The target is a DUF2922 domain-containing protein from Anoxybacillus, or possibly one domain of it. The site is a largely hydrophobic patch where a helix meets neighboring strands and loops, with charged residues around its rim.

Target sequence: MKTLELQFVNEEGKTVRLSVDAPRDDVTQIQVANVMDVIIAANVFPSSGGDLMGKKGARLIDTTVTEWTFM

The binder is an antibody Fv, numbered sequentially along each chain, and it starts as: VH: QVQLVQSGAEVKKPGSSVKVSCKASGGDIDDLVLSWVRQAPGQGLEYLGEVYPAIRLANYNKKFKGRVTITADKSTSTAYMELSSLRSEDTAVYYCARHSADKRTRDINLDYWGQGTMVTVSS VL: DVVMTQSPLSLPVTLGQPASISCRSSQSLPDSRGDNQLNWFQQRPGQSPRRLIYKASNRASGVPDRFSGSGSGTDFTLKISRVEAEDVGVYYCMQYYQGPGTFGQGTKLEIK

Structure prediction before any mutation:
Amino acid sequence: MKTLELQFVNEEGKTVRLSVDAPRDDVTQIQVANVMDVIIAANVFPSSGGDLMGKKGARLIDTTVTEWTFM
Amino acid sequence: QVQLVQSGAEVKKPGSSVKVSCKASGGDIDDLVLSWVRQAPGQGLEYLGEVYPAIRLANYNKKFKGRVTITADKSTSTAYMELSSLRSEDTAVYYCARHSADKRTRDINLDYWGQGTMVTVSS
Amino acid sequence: DVVMTQSPLSLPVTLGQPASISCRSSQSLPDSRGDNQLNWFQQRPGQSPRRLIYKASNRASGVPDRFSGSGSGTDFTLKISRVEAEDVGVYYCMQYYQGPGTFGQGTKLEIK
Repeated sequence: MKTLELQFVNEEGKTVRLSVDAPRDDVTQIQVANVMDVIIAANVFPSSGGDLMGKKGARLIDTTVTEWTFM
Repeated sequence: QVQLVQSGAEVKKPGSSVKVSCKASGGDIDDLVLSWVRQAPGQGLEYLGEVYPAIRLANYNKKFKGRVTITADKSTSTAYMELSSLRSEDTAVYYCARHSADKRTRDINLDYWGQGTMVTVSS
Repeated sequence: DVVMTQSPLSLPVTLGQPASISCRSSQSLPDSRGDNQLNWFQQRPGQSPRRLIYKASNRASGVPDRFSGSGSGTDFTLKISRVEAEDVGVYYCMQYYQGPGTFGQGTKLEIK
């Protein structure tokens, strides 16, 4: 399962994370950076530490789960 | 100049779903943020949500959570709004609109609107 | 959700006279840079909405200078210095600083 995690810095200098499930397989670093800049300009995602001010980073997370059931 | 052209009017029965399209021409849809707004006959404007096509991020008005899905397809340069479990009060004109993606202006505003799509829900 | 309250809801105006529409938000609208994130839209009969004013006081491209916006915090005003026949329609204030975006009820401007 893939998740794209966007990492922003707010007015208090704290990291704010937004997660996108099932991102496009063809997403590029440039596209991610550009969309993060648009999100900052949009200023529509609430943060307890103020507005989003800058980009910190992004992660593409691929998780594999192995499950054992004992019943 | 980016233009937004919406699909035609629809008549639906209660309990069904509708999917309205919004084709963006004159630019790359991945550079846009596309919003959906509706207007019931003789009523005001109501915001449904928006999509960031480049990374497949959508954000919804909680009033419509669970019933509305907003998506985009780069290959056809088209955004979609799907509303499920339709009721008579969902009868409205549905608009798509764009926000400026220009980092220099930092404007979040519905600066260009599609022509609207009438959706009528009746038994 | 942020509630946007307009007054009046109906505004009959004589051609050539000024018009004024109030909008009040239930929450303060300045962003971190001090910009009041308040928009005004015009919807002429049978047409899609058109943006008139953004950030409370800036005219959008192509909007005549007889339209002006003012206000800050929670109280905002749209003024038309001299109403023309083409100004007939419904006017909406809108915020999107505090999601979800919300609109006022609309003010119907008519020529009497």

All structures and binding effects here are model predictions, so experiments could tell a different story. Each step modifies the baseline, meaning the best design so far, and only a predicted improvement is carried forward.

Taken alone, tyrosine in place of heavy-chain Leu57 is predicted to weaken binding relative to the starting baseline. This CDR-H2 leucine rests against target Val20 and Phe45. A larger, more polar ring may fit poorly there, though the variant cannot be placed reliably enough to tell.

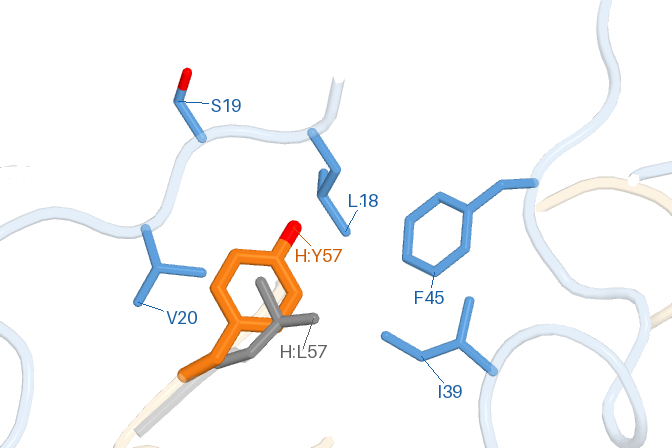
Tyrosine (orange) in place of heavy-chain Leu57 (gray), with target residues including Val20 and Phe45 in blue. Each close-up shows one of several predicted models, with close polar atoms joined by dashes; the description keeps to bonds found in a majority of the models.

For valine in place of heavy-chain Arg106, modelled binding is about the same. The CDR-H3 arginine lies against target Ala41, which valine only grazes, so that contact seems to contribute little.

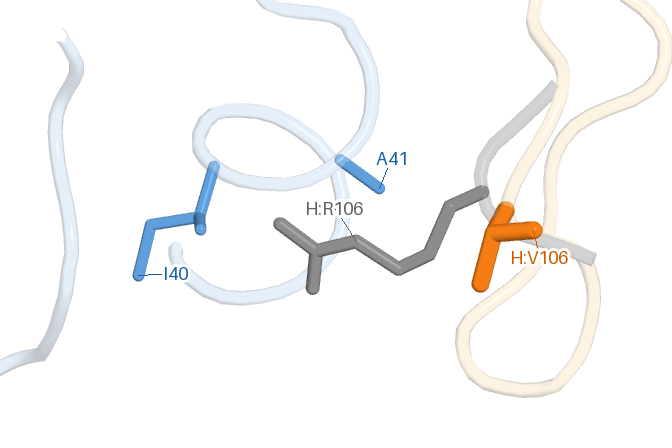
Valine in place of heavy-chain Arg106, with target Ile40 and Ala41.

With tyrosine in place of light-chain Arg33 and arginine in place of light-chain Tyr97, the antibody is expected to bind more tightly. In CDR-L3, Arg97 trades packing on target Asn43 and a hydrogen bond to target Asp51 for a salt bridge with that aspartate. In CDR-L1, Tyr33 brushes target Met53, where arginine had no lasting contact. The charge pairing is a plausible cause, but neither substitution is tested alone. Both enter the baseline.

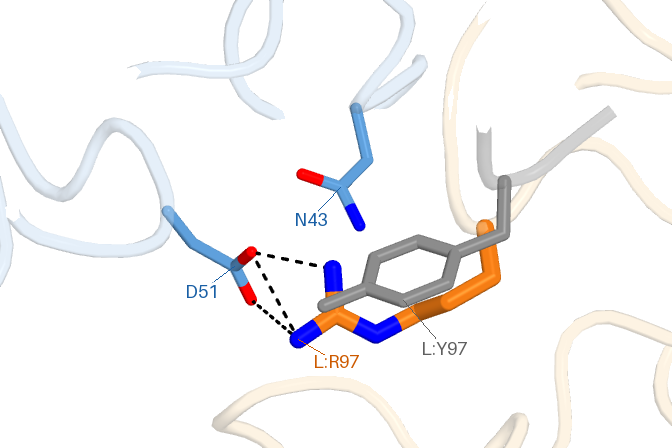
Arginine in place of light-chain Tyr97, with target Asn43 and Asp51.

By itself, asparagine in place of light-chain Asp31 roughly matches the baseline in predicted binding. The aspartate skims target Asn43 and Asp51, and asparagine skims only the latter, perhaps too lightly for charge to matter.

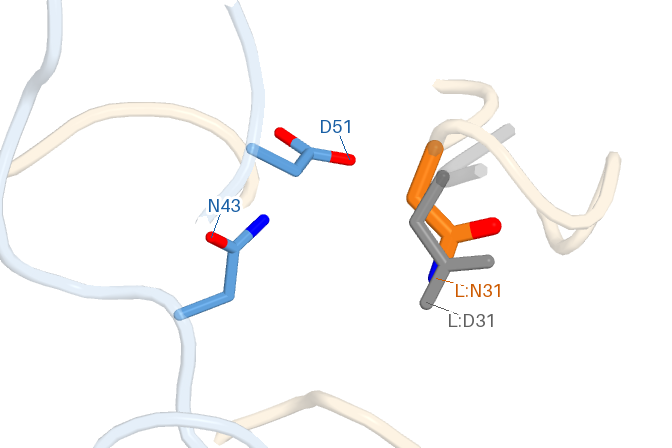
Asparagine in place of light-chain Asp31, with target Asn43 and Asp51.

For tryptophan in place of heavy-chain Asp30 and asparagine in place of light-chain Ser32, computed binding is worse. Tryptophan reduces a CDR-H1 salt bridge with target Arg24 to a glancing touch. Asparagine keeps contact with target Met53 and hydrogen-bonds to the target's Leu52 backbone, but gives up serine's contacts with target Glu11 and Asp51. Either substitution could be responsible.

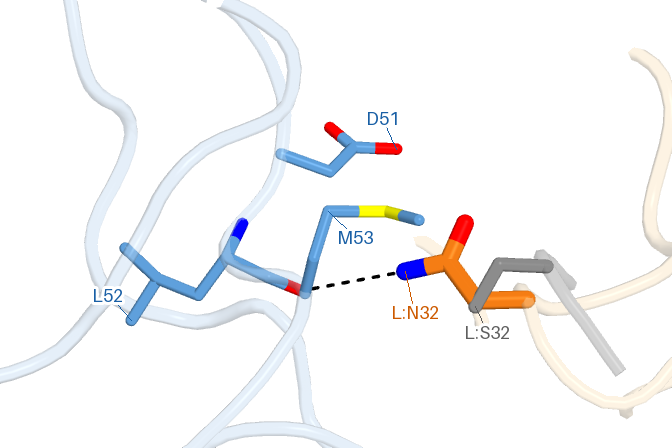
Asparagine in place of light-chain Ser32, with target Asp51, Leu52 and Met53, and the old binder laid onto the new pose.

With asparagine in place of heavy-chain Tyr52 and arginine in place of light-chain Ser32, binding is expected to be far weaker. In the baseline, Tyr52 covers target Val35, Ile39 and Phe45, while Ser32 hydrogen-bonds to target Asp51. The variant has no dependable pose, but a small polar amide seems a poor replacement for a ring on that greasy surface.

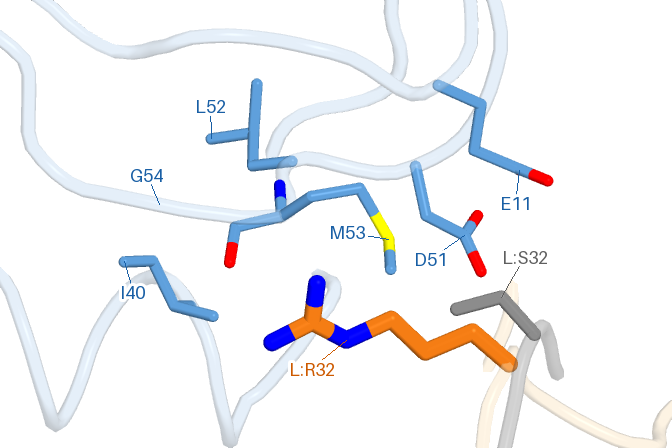
Arginine in place of light-chain Ser32, laid onto the earlier pose, with target Glu11, Asp51 and Met53.

Together, tryptophan in place of heavy-chain Ile55 and isoleucine in place of heavy-chain Asn59 fall far below the baseline in predicted binding. Ile55 nestles against target Leu4 and Val35, and Asn59 against target Phe45. Tryptophan might overfill its space, although the variant's placement is uncertain and the two effects cannot be separated.

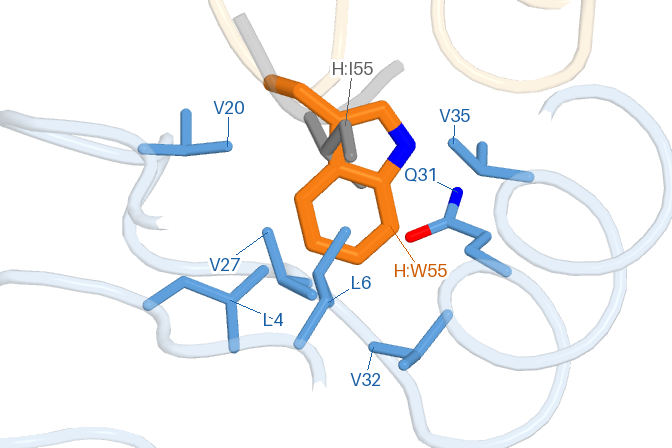
Tryptophan in place of heavy-chain Ile55, with target Leu4, Val32 and Val35.

For tyrosine in place of light-chain Ser32, modelled binding hardly changes. Tyrosine still meets target Glu11, Asp51 and Met53 and keeps the backbone hydrogen bond to Asp51. Serine's side-chain hydrogen bond therefore looks replaceable.

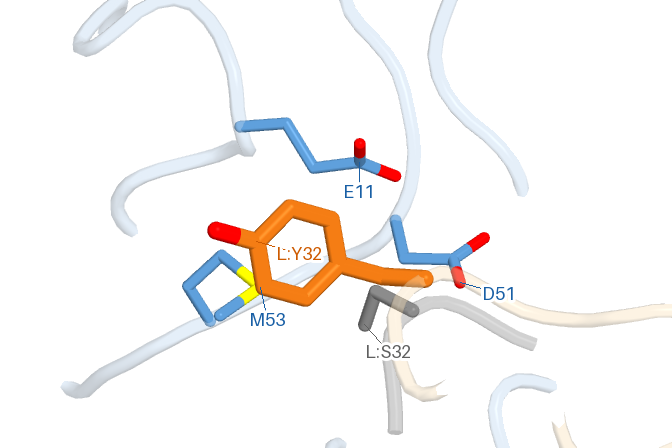
Tyrosine in place of light-chain Ser32, with target Glu11, Asp51 and Met53.

With leucine in place of light-chain Tyr33, the antibody is expected to bind about as tightly. A faint touch on target Met53 disappears at no evident cost, suggesting that the earlier gain does not depend on this ring.

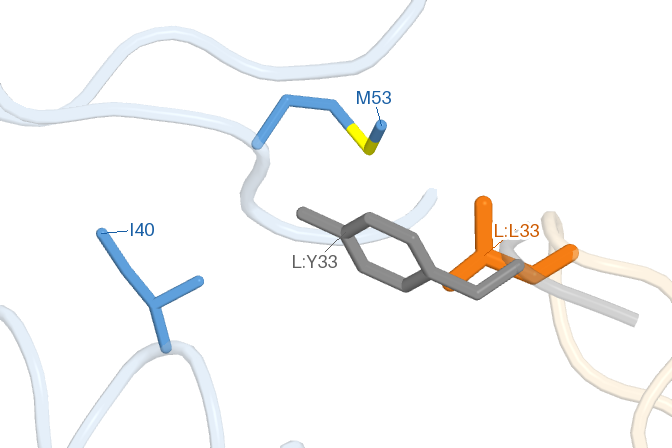
Leucine in place of light-chain Tyr33, with target Ile40 and Met53.

As a pair, serine in place of heavy-chain Arg56 and leucine in place of heavy-chain Ala101 leave predicted binding near the baseline. Serine loses arginine's hydrogen bond to the target's Ala22 backbone and its packing on target Arg24, only grazing that residue and Val20. Leucine, like alanine, sits against target Val38. Both changes may be minor, or they may cancel.

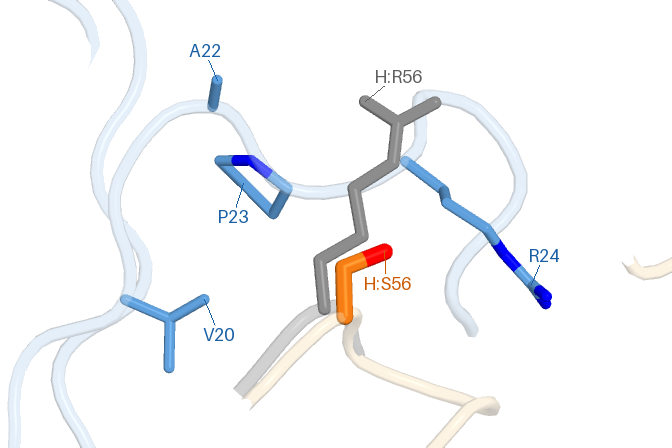
Serine in place of heavy-chain Arg56, with target Val20, Ala22 and Arg24.

For valine in place of heavy-chain Tyr52, computed binding is far worse. Tyrosine spans target Val35, Ile39 and Phe45, whereas valine reaches only Ile39, and other heavy-chain contacts with target Arg24 slip away. This step isolates the position and suggests that hydrophobicity is not enough without the ring's reach.

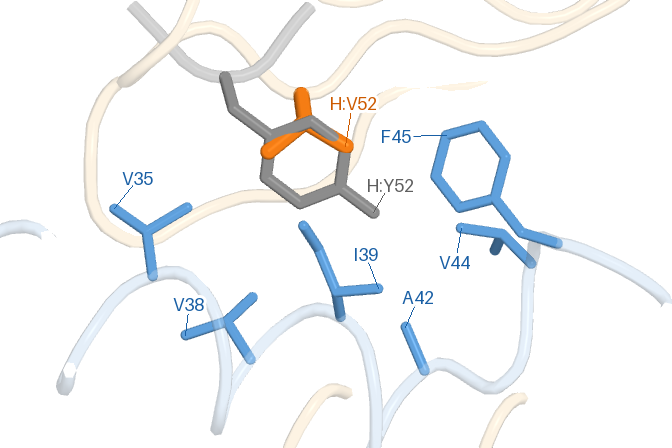
Valine in place of heavy-chain Tyr52, with target Val35, Ile39 and Phe45.

With proline in place of heavy-chain Arg106 and asparagine in place of light-chain Asp31, binding is expected to stay about level. Proline shifts the packing from target Ala41 to Asp37 and Val38, while Asn31 makes no lasting contact. Heavy-chain Lys103 loses its salt bridge to target Asp37, a loss the new packing may offset.

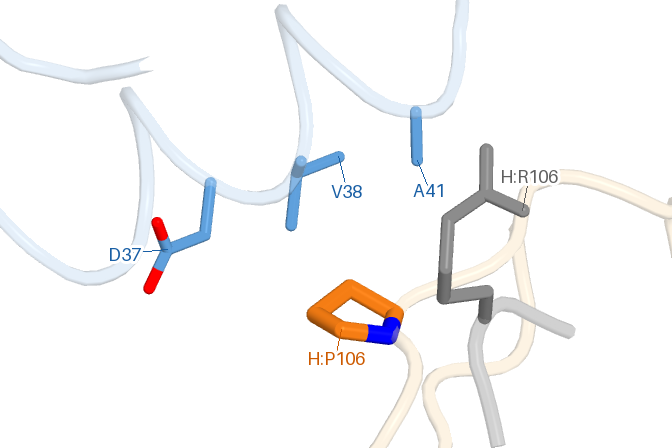
Proline in place of heavy-chain Arg106, with target Asp37, Val38 and Ala41, and the old binder laid onto the new pose.

Together, leucine in place of heavy-chain Ala101 and threonine in place of light-chain Tyr96 are predicted to tighten binding. Leucine keeps the contact with target Val38, while threonine gives up tyrosine's packing on target Val44 and just reaches Ala42. Elsewhere, heavy-chain Ile55 picks up target Val32, and heavy-chain Arg106 hydrogen-bonds to the target's Ala41 backbone. The substituted residues' own contacts do not explain the gain, so the interface may be settling differently. Both join the baseline.

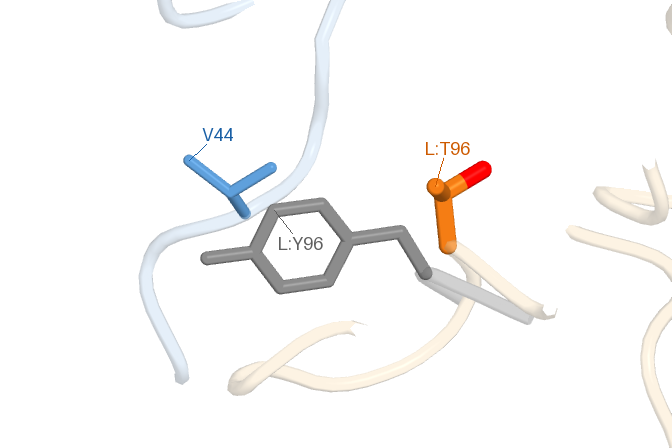
Threonine in place of light-chain Tyr96, with target Val44.

For leucine in place of heavy-chain His99, modelled binding is better, and the substitution is kept. Histidine has no steady contact and leucine only brushes target Val38. However, heavy-chain Val33 and Tyr52 now close onto that valine, so a nonpolar residue at the base of CDR-H3 may help its neighbors pack.

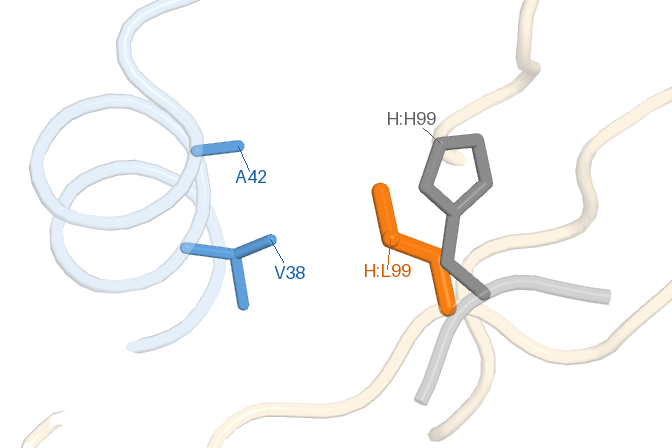
Leucine in place of heavy-chain His99, with target Val38 and Ala42.

With glutamine in place of heavy-chain Asp30 and tyrosine in place of light-chain Gly101, the antibody is expected to bind more tightly. Glutamine exchanges the salt bridge with target Arg24 for simple packing. Where glycine made no stable contact, tyrosine lies against target Ala42 and Val44 and hydrogen-bonds to the Ala42 backbone. That added surface could explain the gain, though it is not tested separately. Both substitutions carry forward.

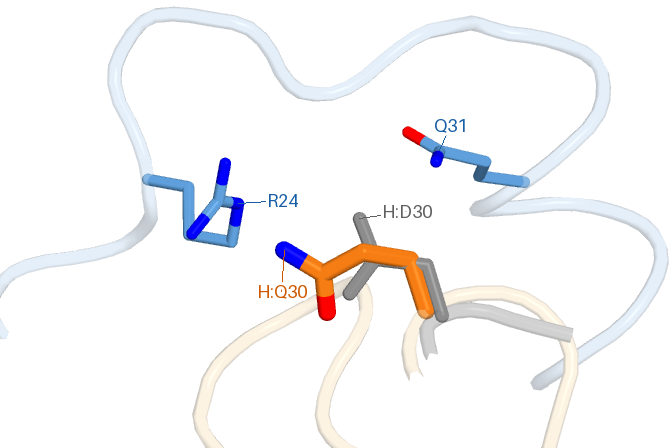
Glutamine in place of heavy-chain Asp30, with target Arg24 and Gln31.

Combined, glutamine in place of heavy-chain Arg56 and aspartate in place of light-chain Tyr101 are predicted to loosen binding. Glutamine stays against target Arg24 but loses the bond to the target's Ala22 backbone, and aspartate keeps none of tyrosine's contacts. Since an earlier pair replaces Arg56 without a net penalty, losing the tyrosine is the likelier cause.

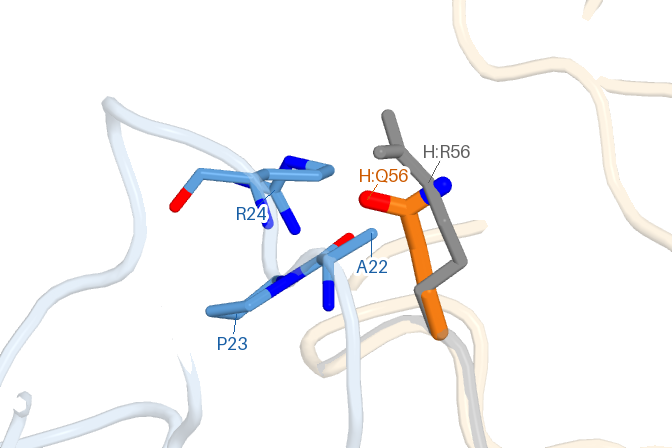
Glutamine in place of heavy-chain Arg56, with target Ala22, Pro23 and Arg24.

For glutamine in place of light-chain Ser32 and isoleucine in place of light-chain Thr96, computed binding is essentially unchanged. Glutamine retains target Met53 but lets go of Glu11 and Asp51. Isoleucine merely grazes target Ala42 and loses a backbone hydrogen bond to target Asn43, while light-chain Arg97 gains one, perhaps compensating.

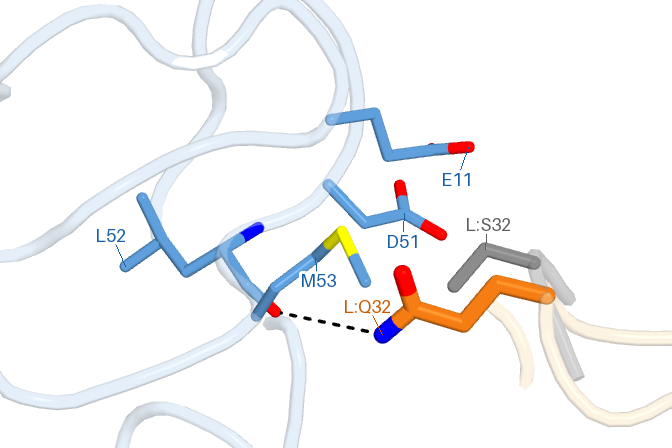
Glutamine in place of light-chain Ser32, with target Glu11, Asp51 and Met53.

The best design overall carries heavy-chain Gln30, Leu99 and Leu101 with light-chain Tyr33, Thr96, Arg97 and Tyr101. It is predicted to bind far better than the start, with a confidently modelled interface.

Final sequence: VH: QVQLVQSGAEVKKPGSSVKVSCKASGGDIQDLVLSWVRQAPGQGLEYLGEVYPAIRLANYNKKFKGRVTITADKSTSTAYMELSSLRSEDTAVYYCARLSLDKRTRDINLDYWGQGTMVTVSS VL: DVVMTQSPLSLPVTLGQPASISCRSSQSLPDSYGDNQLNWFQQRPGQSPRRLIYKASNRASGVPDRFSGSGSGTDFTLKISRVEAEDVGVYYCMQTRQGPYTFGQGTKLEIK

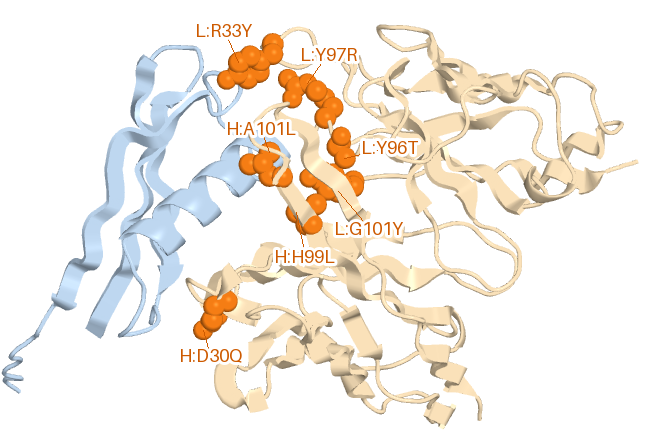
The final complex, with the target pale blue, the binder pale orange and the side chains that differ from the start as orange spheres.

For this target, the predictions favor a closely fitted hydrophobic center. Heavy-chain Tyr52 has the clearest support, with its ring across target Val35, Ile39 and Phe45. Aliphatic side chains at heavy-chain positions 55 and 57 flank it, and leucines at heavy-chain 99 and 101 sit near target Val38. On the light chain, the favored combinations put tyrosine at 101 against target Ala42 and Val44, arginine at 97 opposite target Asp51, and a residue smaller than tyrosine at 96, though all of that evidence comes from paired substitutions.

Heavy-chain 106 and light-chain 31, 32 and 33 each tolerate some variation. The predictions argue against shrinking heavy-chain Tyr52 or putting tyrosine at heavy-chain 57 and, less certainly, against a bulky ring at heavy-chain 55 or a short acidic residue at light-chain 101.